# Designing a minibinder for a hydrogenase maturation protease

The target is a hydrogenase maturation protease from an Acidobacteriota bacterium.

Target sequence: MIEKPIVVAALGSPMASDDAVGLHLLKKMDTFSGNIEKKFWADVDGLTLAQELMDLEHRAVFLIDCADMGIPPGETRTFNQNALKLSSSSVSTHGFGVQEALQLVSALGCSIDARIYGVQPFDCSPSTRMTSEMEARFPAILLACRKSIEAFILEKTCA

Starting binder: MDEMDENYKEIEENEKLFPNDPYFKKITKIIKRLYKRIIKLEKENPDDKEEIEEQKNLFKMLIEIYMEYLEELLQ

Co-folded model of the target and the binder:
């Protein structure tokens, strides 16, 4: 059986300053050590994200997202799907984030294998440009994110 | 009748209000699917209280989003 590619997907808004960082990161990554499908989910709401993820059932999915994780701006964290918990009541929008989308996908009985690479923004105010602080951090984040993706590829293809 | 069941009844009553709004149809369908899975989980795995509570919290979040969106459509 031919194995389906691992999905590497970037989320964000190109109109919201640092919220675009994941989109920019993935655009800079031309080649990988394995069979990869790239997806760019620009300005996708949480319900649409949940539908896209359900269409990827049984796939390995690496998600690059800009999120307030309560850590210093420009820092990054990696989460496995099982480490996500719905613990905040701060939802005041018409949508929800990647964490809620993955929880919904699981609650609806869909099984995907997801890892999330989160980037802490400096600022996500309306702008087509990232903050100068994020721009300064970008080369280091790109290297780290690429390394994390390559580790994910190795893990999912050496079973 | 509890709050979740009352919300579900309202979802069913409103289902056809905006037949040309894809987002309204999507959120309605998803909420209905989640409701049915919570009912099934309560029936088949009543001792899994943490999972049941997590899914009910997710349902409540979706209801809040739904009610805000419905209010915008009714303006």
């Amino acid at each position: 059986m031919i194995e389906k590619p691992i999905v590497v997907a970037a989320l964000g808004s190109p109109m919201a300053s640092d919220d675009a960082v994941g989109l920019h990161l993935l655009k800079k990554m031309d080649t990988f050590s394995g069979n990869i499908e790239k997806k760019f989910w620009a300005d996708v709401d949480g319900l649409t994200l949940a539908q896209e993820l359900m269409d990827l059932e049984h796939r390995a999915v690496f998600l690059i997202d800009c999120a307030d994780m309560g850590i210093p701006p420009g820092e990054t964290r990696t989460f496995n799907q099982n480490a996500l918990k719905l613990s905040s009541s701060s939802v005041s929008t018409h949508g929800f984030g990647v964490q809620e989308a993955l929880q919904l996908v699981s609650a609806l009985g869909c099984s995907i294998d997801a890892r999330i690479y989160g980037v802490q923004p400096f600022d996500c105010s309306p702008s087509t440009r990232m903050t100068s602080e994020m721009e300064a951090r970008f080369p280091a984040i790109l290297l780290a994110c690429r390394k994390s993706i390559e580790a994910f590829i190795l893990e999912k293809t050496c079973a | 009748m509890d709050e979740m069941d009352e919300n579900y009844k309202e979802i069913e009553e409103n289902e056809k209000l905006f037949p040309n709004d894809p987002y309204f149809k999507k959120i309605t369908k998803i909420i209905k699917r989640l409701y049915k899975r919570i009912i099934k989980l309560e029936k088949e795995n009543p001792d899994d209280k943490e999972e049941i509570e997590e899914q009910k919290n997710l349902f409540k979040m979706l209801i809040e989003i739904y009610m805000e969106y419905l209010e915008e459509l009714l303006q």

All structures and changes in binding described here come from computation, not experiment.

## 1. What do Leu34Arg and Leu62Phe do together?

Predicted affinity falls. In the starting design, Leu34 on the binder's second helix rests against the target's Leu108, and Leu62 on its third helix meets the target's Phe96 and Leu104. The variant cannot be placed reliably, so its contacts are unknown. Either added charge or added bulk could disturb this hydrophobic patch.

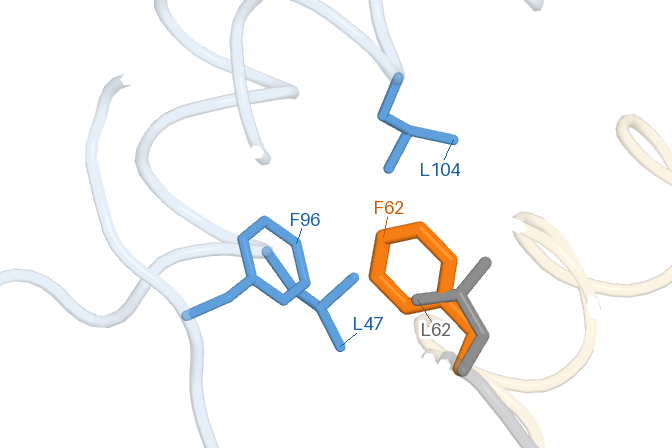
Leu62Phe, overlaid on the earlier pose near target Leu47, Phe96 and Leu104, with the old side chain gray, the new one orange and target residues blue. The close-ups each come from a single predicted structure, whose polar contacts are dashed; the discussion ignores those that don't recur across predictions.

## 2. How do Lys26Thr and Arg37Lys fare?

Predicted affinity holds about level, so the starting design stays. Thr26 keeps lysine's contact with the target's Leu47 and adds Gln51. Lys37 still touches target Leu108 but lacks arginine's hydrogen bond to the Ala107 backbone. The binder's Tyr23 gains a hydrogen bond to target Asp45, so gains and losses may cancel.

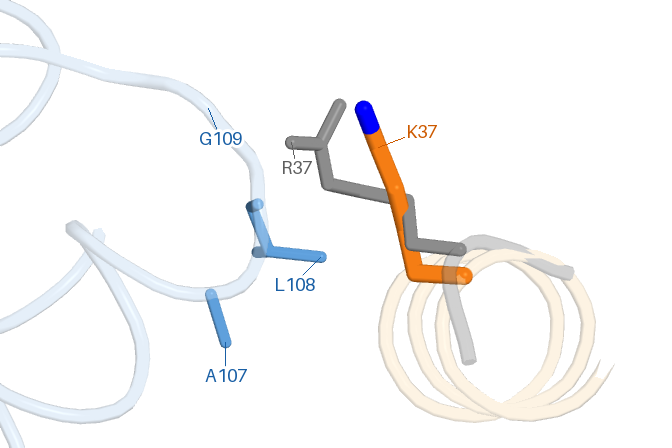
Arg37Lys beside target Ala107, Leu108 and Gly109.

## 3. What happens with Arg33Met?

The swap is computed to be roughly neutral and is not kept. Methionine lies against the target's Leu108 just as arginine does, suggesting that a long, flexible chain can serve here without a charge.

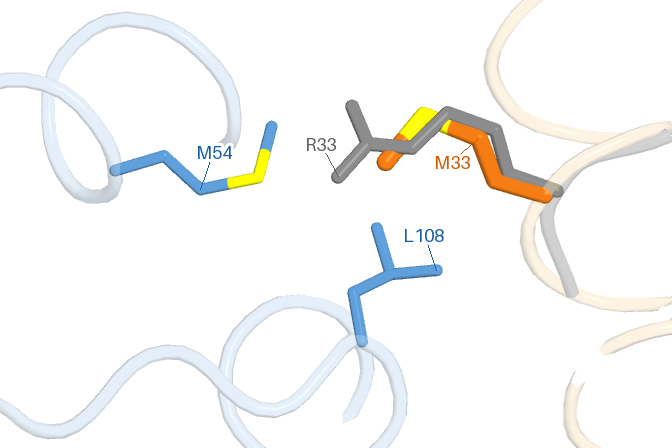
Arg33Met with target Met54 and Leu108.

## 4. What is the effect of Tyr23Thr?

This design is expected to be a weaker binder than the start. Tyr23, on the second helix, covers the target's Leu47. With threonine, no dependable binding arrangement emerges, perhaps because the short side chain cannot replace the ring's broad surface.

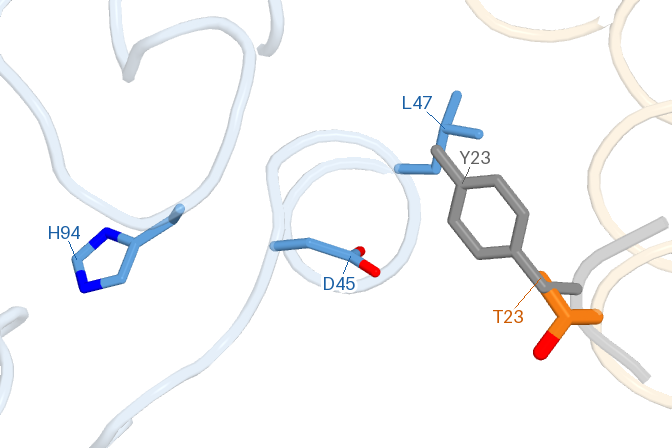
Tyr23Thr near target Asp45, Leu47 and His94.

## 5. What does Ile30Leu change?

Predicted binding changes little, and Ile30 stays. The binder's isoleucine touches the target's Leu47 and Leu104, whereas leucine touches Leu47 and Met54. Elsewhere, binder Tyr23 bonds to Asp45 and Met61 reaches Gly95, while Lys26 leaves Leu47. The equally sized side chain seems to redistribute contacts without improving the fit.

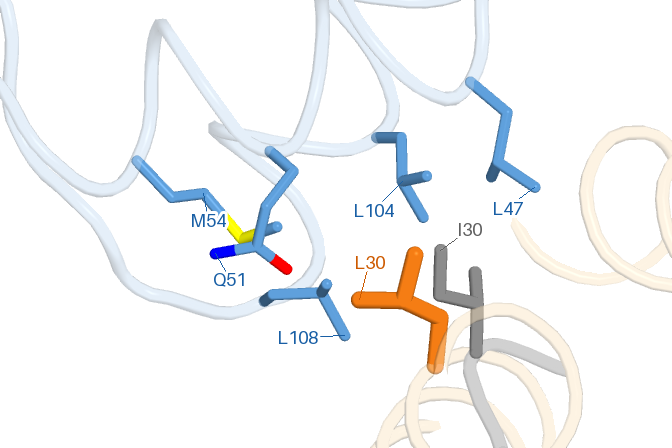
Ile30Leu among target Leu47, Gln51, Met54, Leu104 and Leu108.

## 6. Where do Lys26Ala and Leu58Phe lead?

Predicted affinity falls sharply, and the start remains the best design so far. Lys26 originally lies against the target's Leu47, and Leu58, on the third helix, against Gln103. The variant's position on the target is uncertain. Alanine may remove useful surface or phenylalanine may crowd the interface, but the pair cannot be separated.

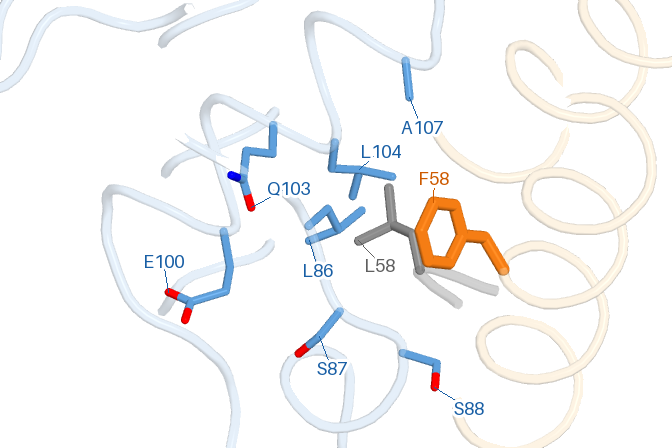
Leu58Phe near target Leu86, Ser87, Ser88, Glu100, Gln103, Leu104 and Ala107.

## 7. How does the binder respond to Glu54Leu?

Predicted affinity rises substantially, making this the best design so far. Glu54, on the third helix, has no lasting contact with the target, while leucine settles against its Gln103. The binder's Tyr23 also gains a hydrogen bond to target Asp45. The benefit need not come from the new contacts: removing a negative charge from this face of the binder could be what helps.

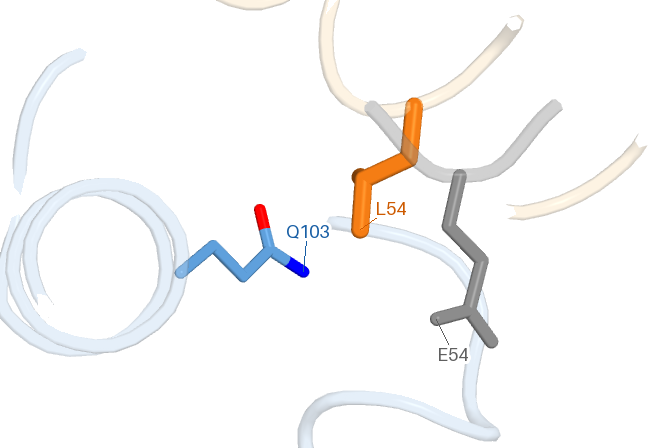
Glu54Leu beside target Gln103.

## 8. What does Arg33His do?

The swap is computed to be unfavorable and is dropped. In the best design so far, Arg33 both rests on the target's Leu108 and hydrogen-bonds to its backbone. Histidine keeps only the packing. Since methionine was tolerated earlier, length and flexibility may matter as well as the bond.

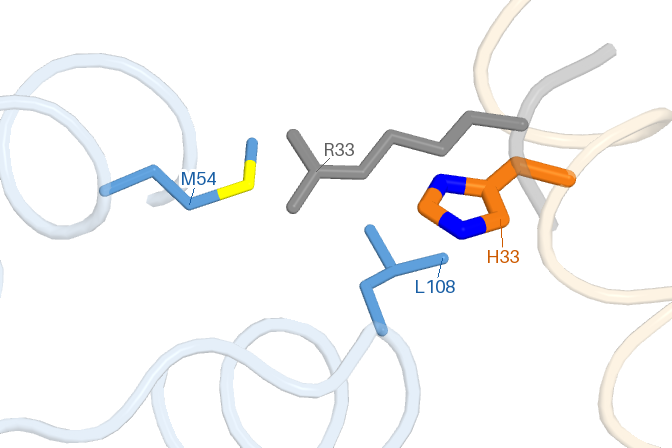
Arg33His with target Met54 and Leu108.

## 9. What comes of Arg33Val with Ile65Phe?

A much weaker binder is expected, so neither swap is kept. Val33 still meets the target's Leu108 but cannot make arginine's bond to the backbone. On the third helix, Ile65 sits against target Phe96, whereas Phe65 only grazes Asp45 and Leu47. Either loss could contribute.

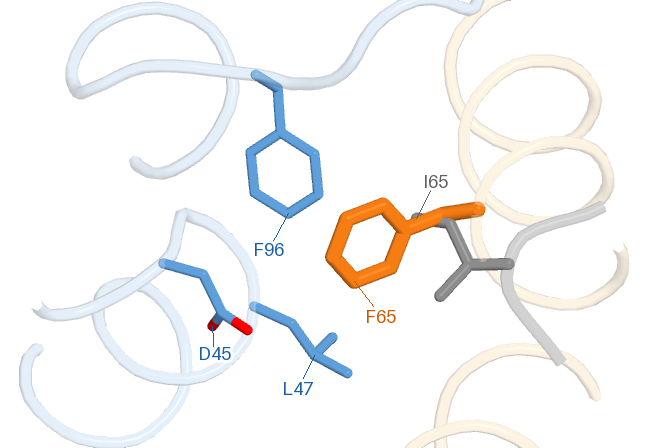
Ile65Phe near target Asp45, Leu47 and Phe96.

## 10. How do Ile27Phe and Ile65Phe work together?

Predicted affinity falls steeply against the best design so far. Phe27 retains isoleucine's contact with the target's Leu47, and Phe65 keeps Phe96 while adding Gly95, so the contacts do not explain the drop. Phe65 appears in this design and the previous one, which casts suspicion on its bulk, but it is never tested alone.

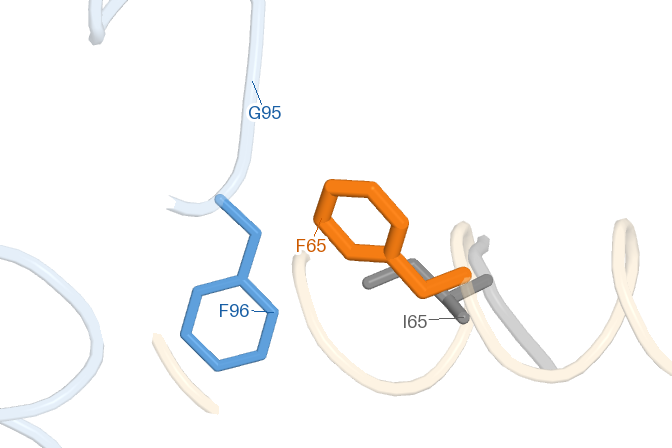
Ile65Phe beside target Gly95 and Phe96.

## 11. What about Ile30Phe with Arg33Lys?

Predicted affinity is essentially unchanged, and the pair is not adopted. Phe30 keeps the target's Leu47 and Leu104 and extends to Ala50, Gln51 and Leu108. Lys33 loses the backbone bond and only brushes Leu108. Elsewhere, binder Leu58 reaches target Glu100, Ile65 touches His94, and Glu68 hydrogen-bonds to His94. The loss at position 33 may offset the wider contact.

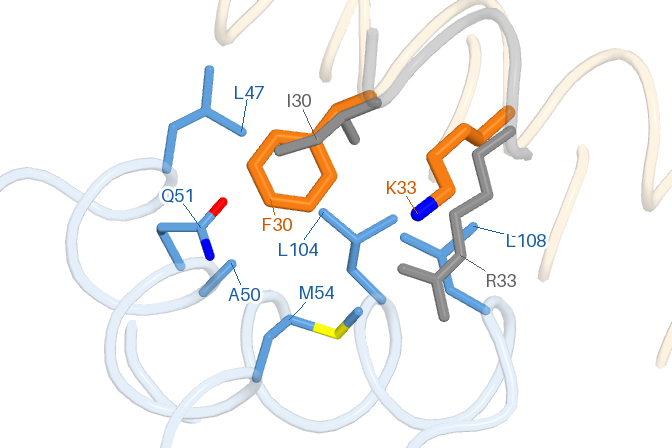
Ile30Phe and Arg33Lys with target Leu47, Ala50, Gln51, Met54, Leu104 and Leu108.

## 12. What happens when Lys26Leu accompanies Ile30Phe?

The pair is computed to be favorable, and both swaps join Leu54 in the best design so far. Leu26 meets the target's Leu47 and Gln51, as lysine does, but without a charge. Phe30 gives up Leu47 and spans Ala50, Gln51, Met54, Leu104 and Leu108, plausibly filling the largely hydrophobic space between target helices.

Around them, binder Lys29 gains a hydrogen bond to Gln51, Leu34 shifts from Leu108 to Leu104, and Leu58 reaches Glu100, while Arg33 loses its backbone bond. Neither swap is tested alone, so the credit belongs to the pair.

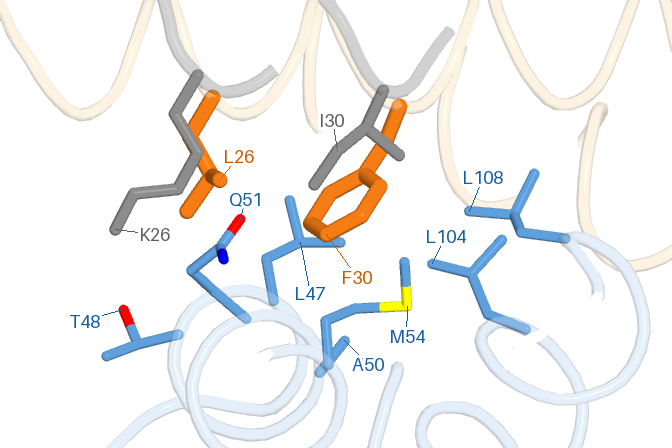
Ile30Phe and Lys26Leu with target Leu47, Thr48, Ala50, Gln51, Met54, Leu104 and Leu108.

## 13. What follows from Leu26His?

Predicted affinity falls a long way, so Leu26 stays. Histidine keeps the target's Gln51 but loses Leu47. The binder's Ile65 also leaves Leu47, and Lys29 no longer bonds to Gln51. A rigid, polar ring probably suits this spot less well than an aliphatic side chain.

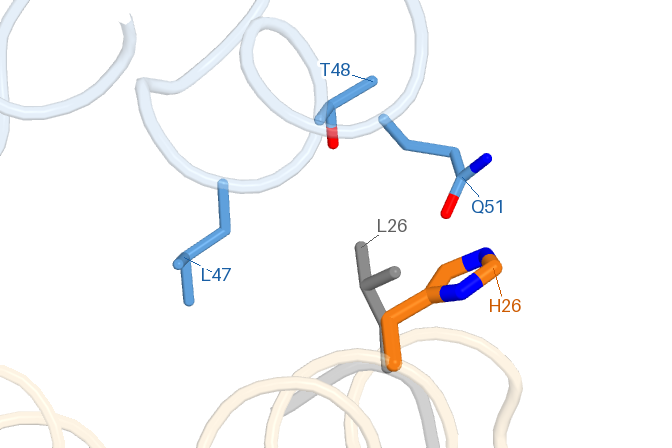
Leu26His beside target Leu47, Thr48 and Gln51.

## 14. How does Leu62Ala turn out?

The swap is computed to be strongly unfavorable and is discarded. Leu62 bridges the target's Leu47 and Phe96, while alanine holds no consistent contact. The binder's Leu58 picks up Phe96 and Leu104, but Ile27 loses Leu47. Trimming the leucine likely leaves a gap that its neighbors cannot fill.

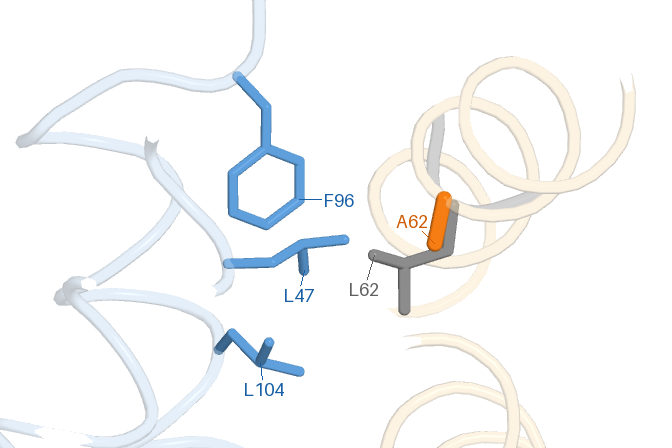
Leu62Ala among target Leu47, Phe96 and Leu104.

## 15. What does Leu54Asn do?

The design is expected to bind about as well as the best design so far, which keeps its leucine. Asparagine loses the contact with the target's Gln103 at no clear cost. This suggests that the gain in design 7 owes more to removing glutamate than to leucine's packing.

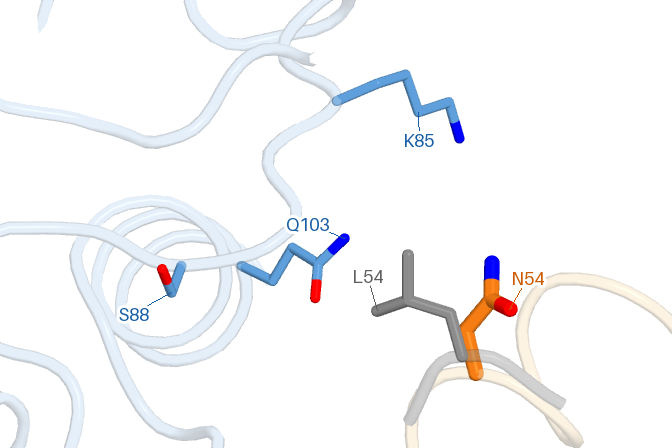
Leu54Asn near target Lys85, Ser88 and Gln103.

## 16. What is the result of Arg37Ser?

Predicted affinity stays about the same, and the swap is not kept. Serine preserves the hydrogen bond to the target's Ala107 backbone but loses the contact with Leu108, while the binder's Leu58 gains Leu104. With lysine also tolerated in design 2, this position seems undemanding.

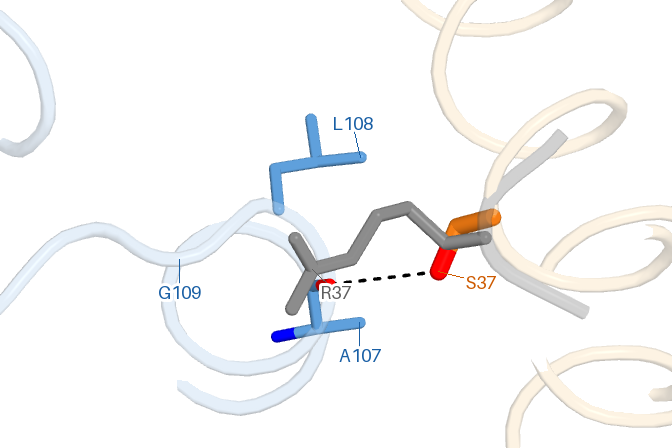
Arg37Ser beside target Ala107, Leu108 and Gly109.

## What does this target want from a binder?

The best overall is design 12, which carries Lys26Leu, Ile30Phe and Glu54Leu. It has a confidently modelled interface and is expected to be a much stronger binder than the start.

Final binder: MDEMDENYKEIEENEKLFPNDPYFKLITKFIKRLYKRIIKLEKENPDDKEEIELQKNLFKMLIEIYMEYLEELLQ

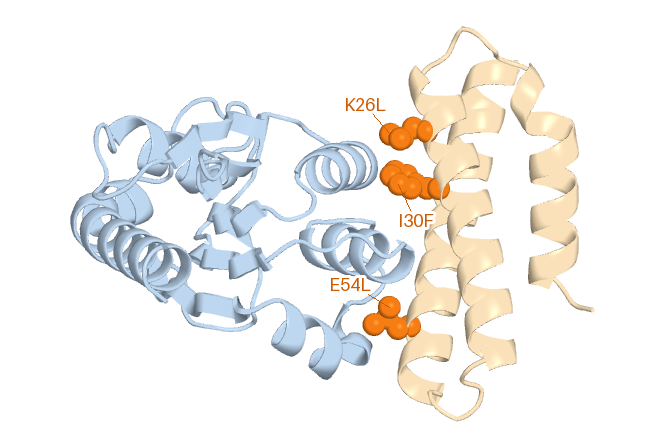
The final complex, with the target pale blue, the binder pale orange and the side chains changed from the start as orange spheres.

The predictions favor hydrophobic cover over the target's Leu47, Phe96, Leu104 and Leu108. On the binder's second helix, that means a large ring at 23, leucine at 26 paired with phenylalanine at 30, and the original Ile27 and Leu34. On the third, they favor keeping the medium-sized aliphatic Leu58, Leu62 and Ile65, with Met61 alongside at the target's Phe96 loop.

Polar links complete the modelled interface: binder Tyr23 to target Asp45, Lys29 to Gln51, Arg37 to the Ala107 backbone, and Glu51 to Lys85 through a salt bridge. Position 54 does better with an uncharged residue, either leucine or asparagine. Position 33 appears to prefer a long, flexible chain, while 37 is permissive.

The predictions disfavor threonine at 23, alanine at 62, histidine at 26 or 33, and glutamate at 54. Phenylalanine at 27, 58, 62 or 65, arginine at 34, alanine at 26 and valine at 33 also call for caution, though each appears only in unfavorable pairs and cannot be blamed individually.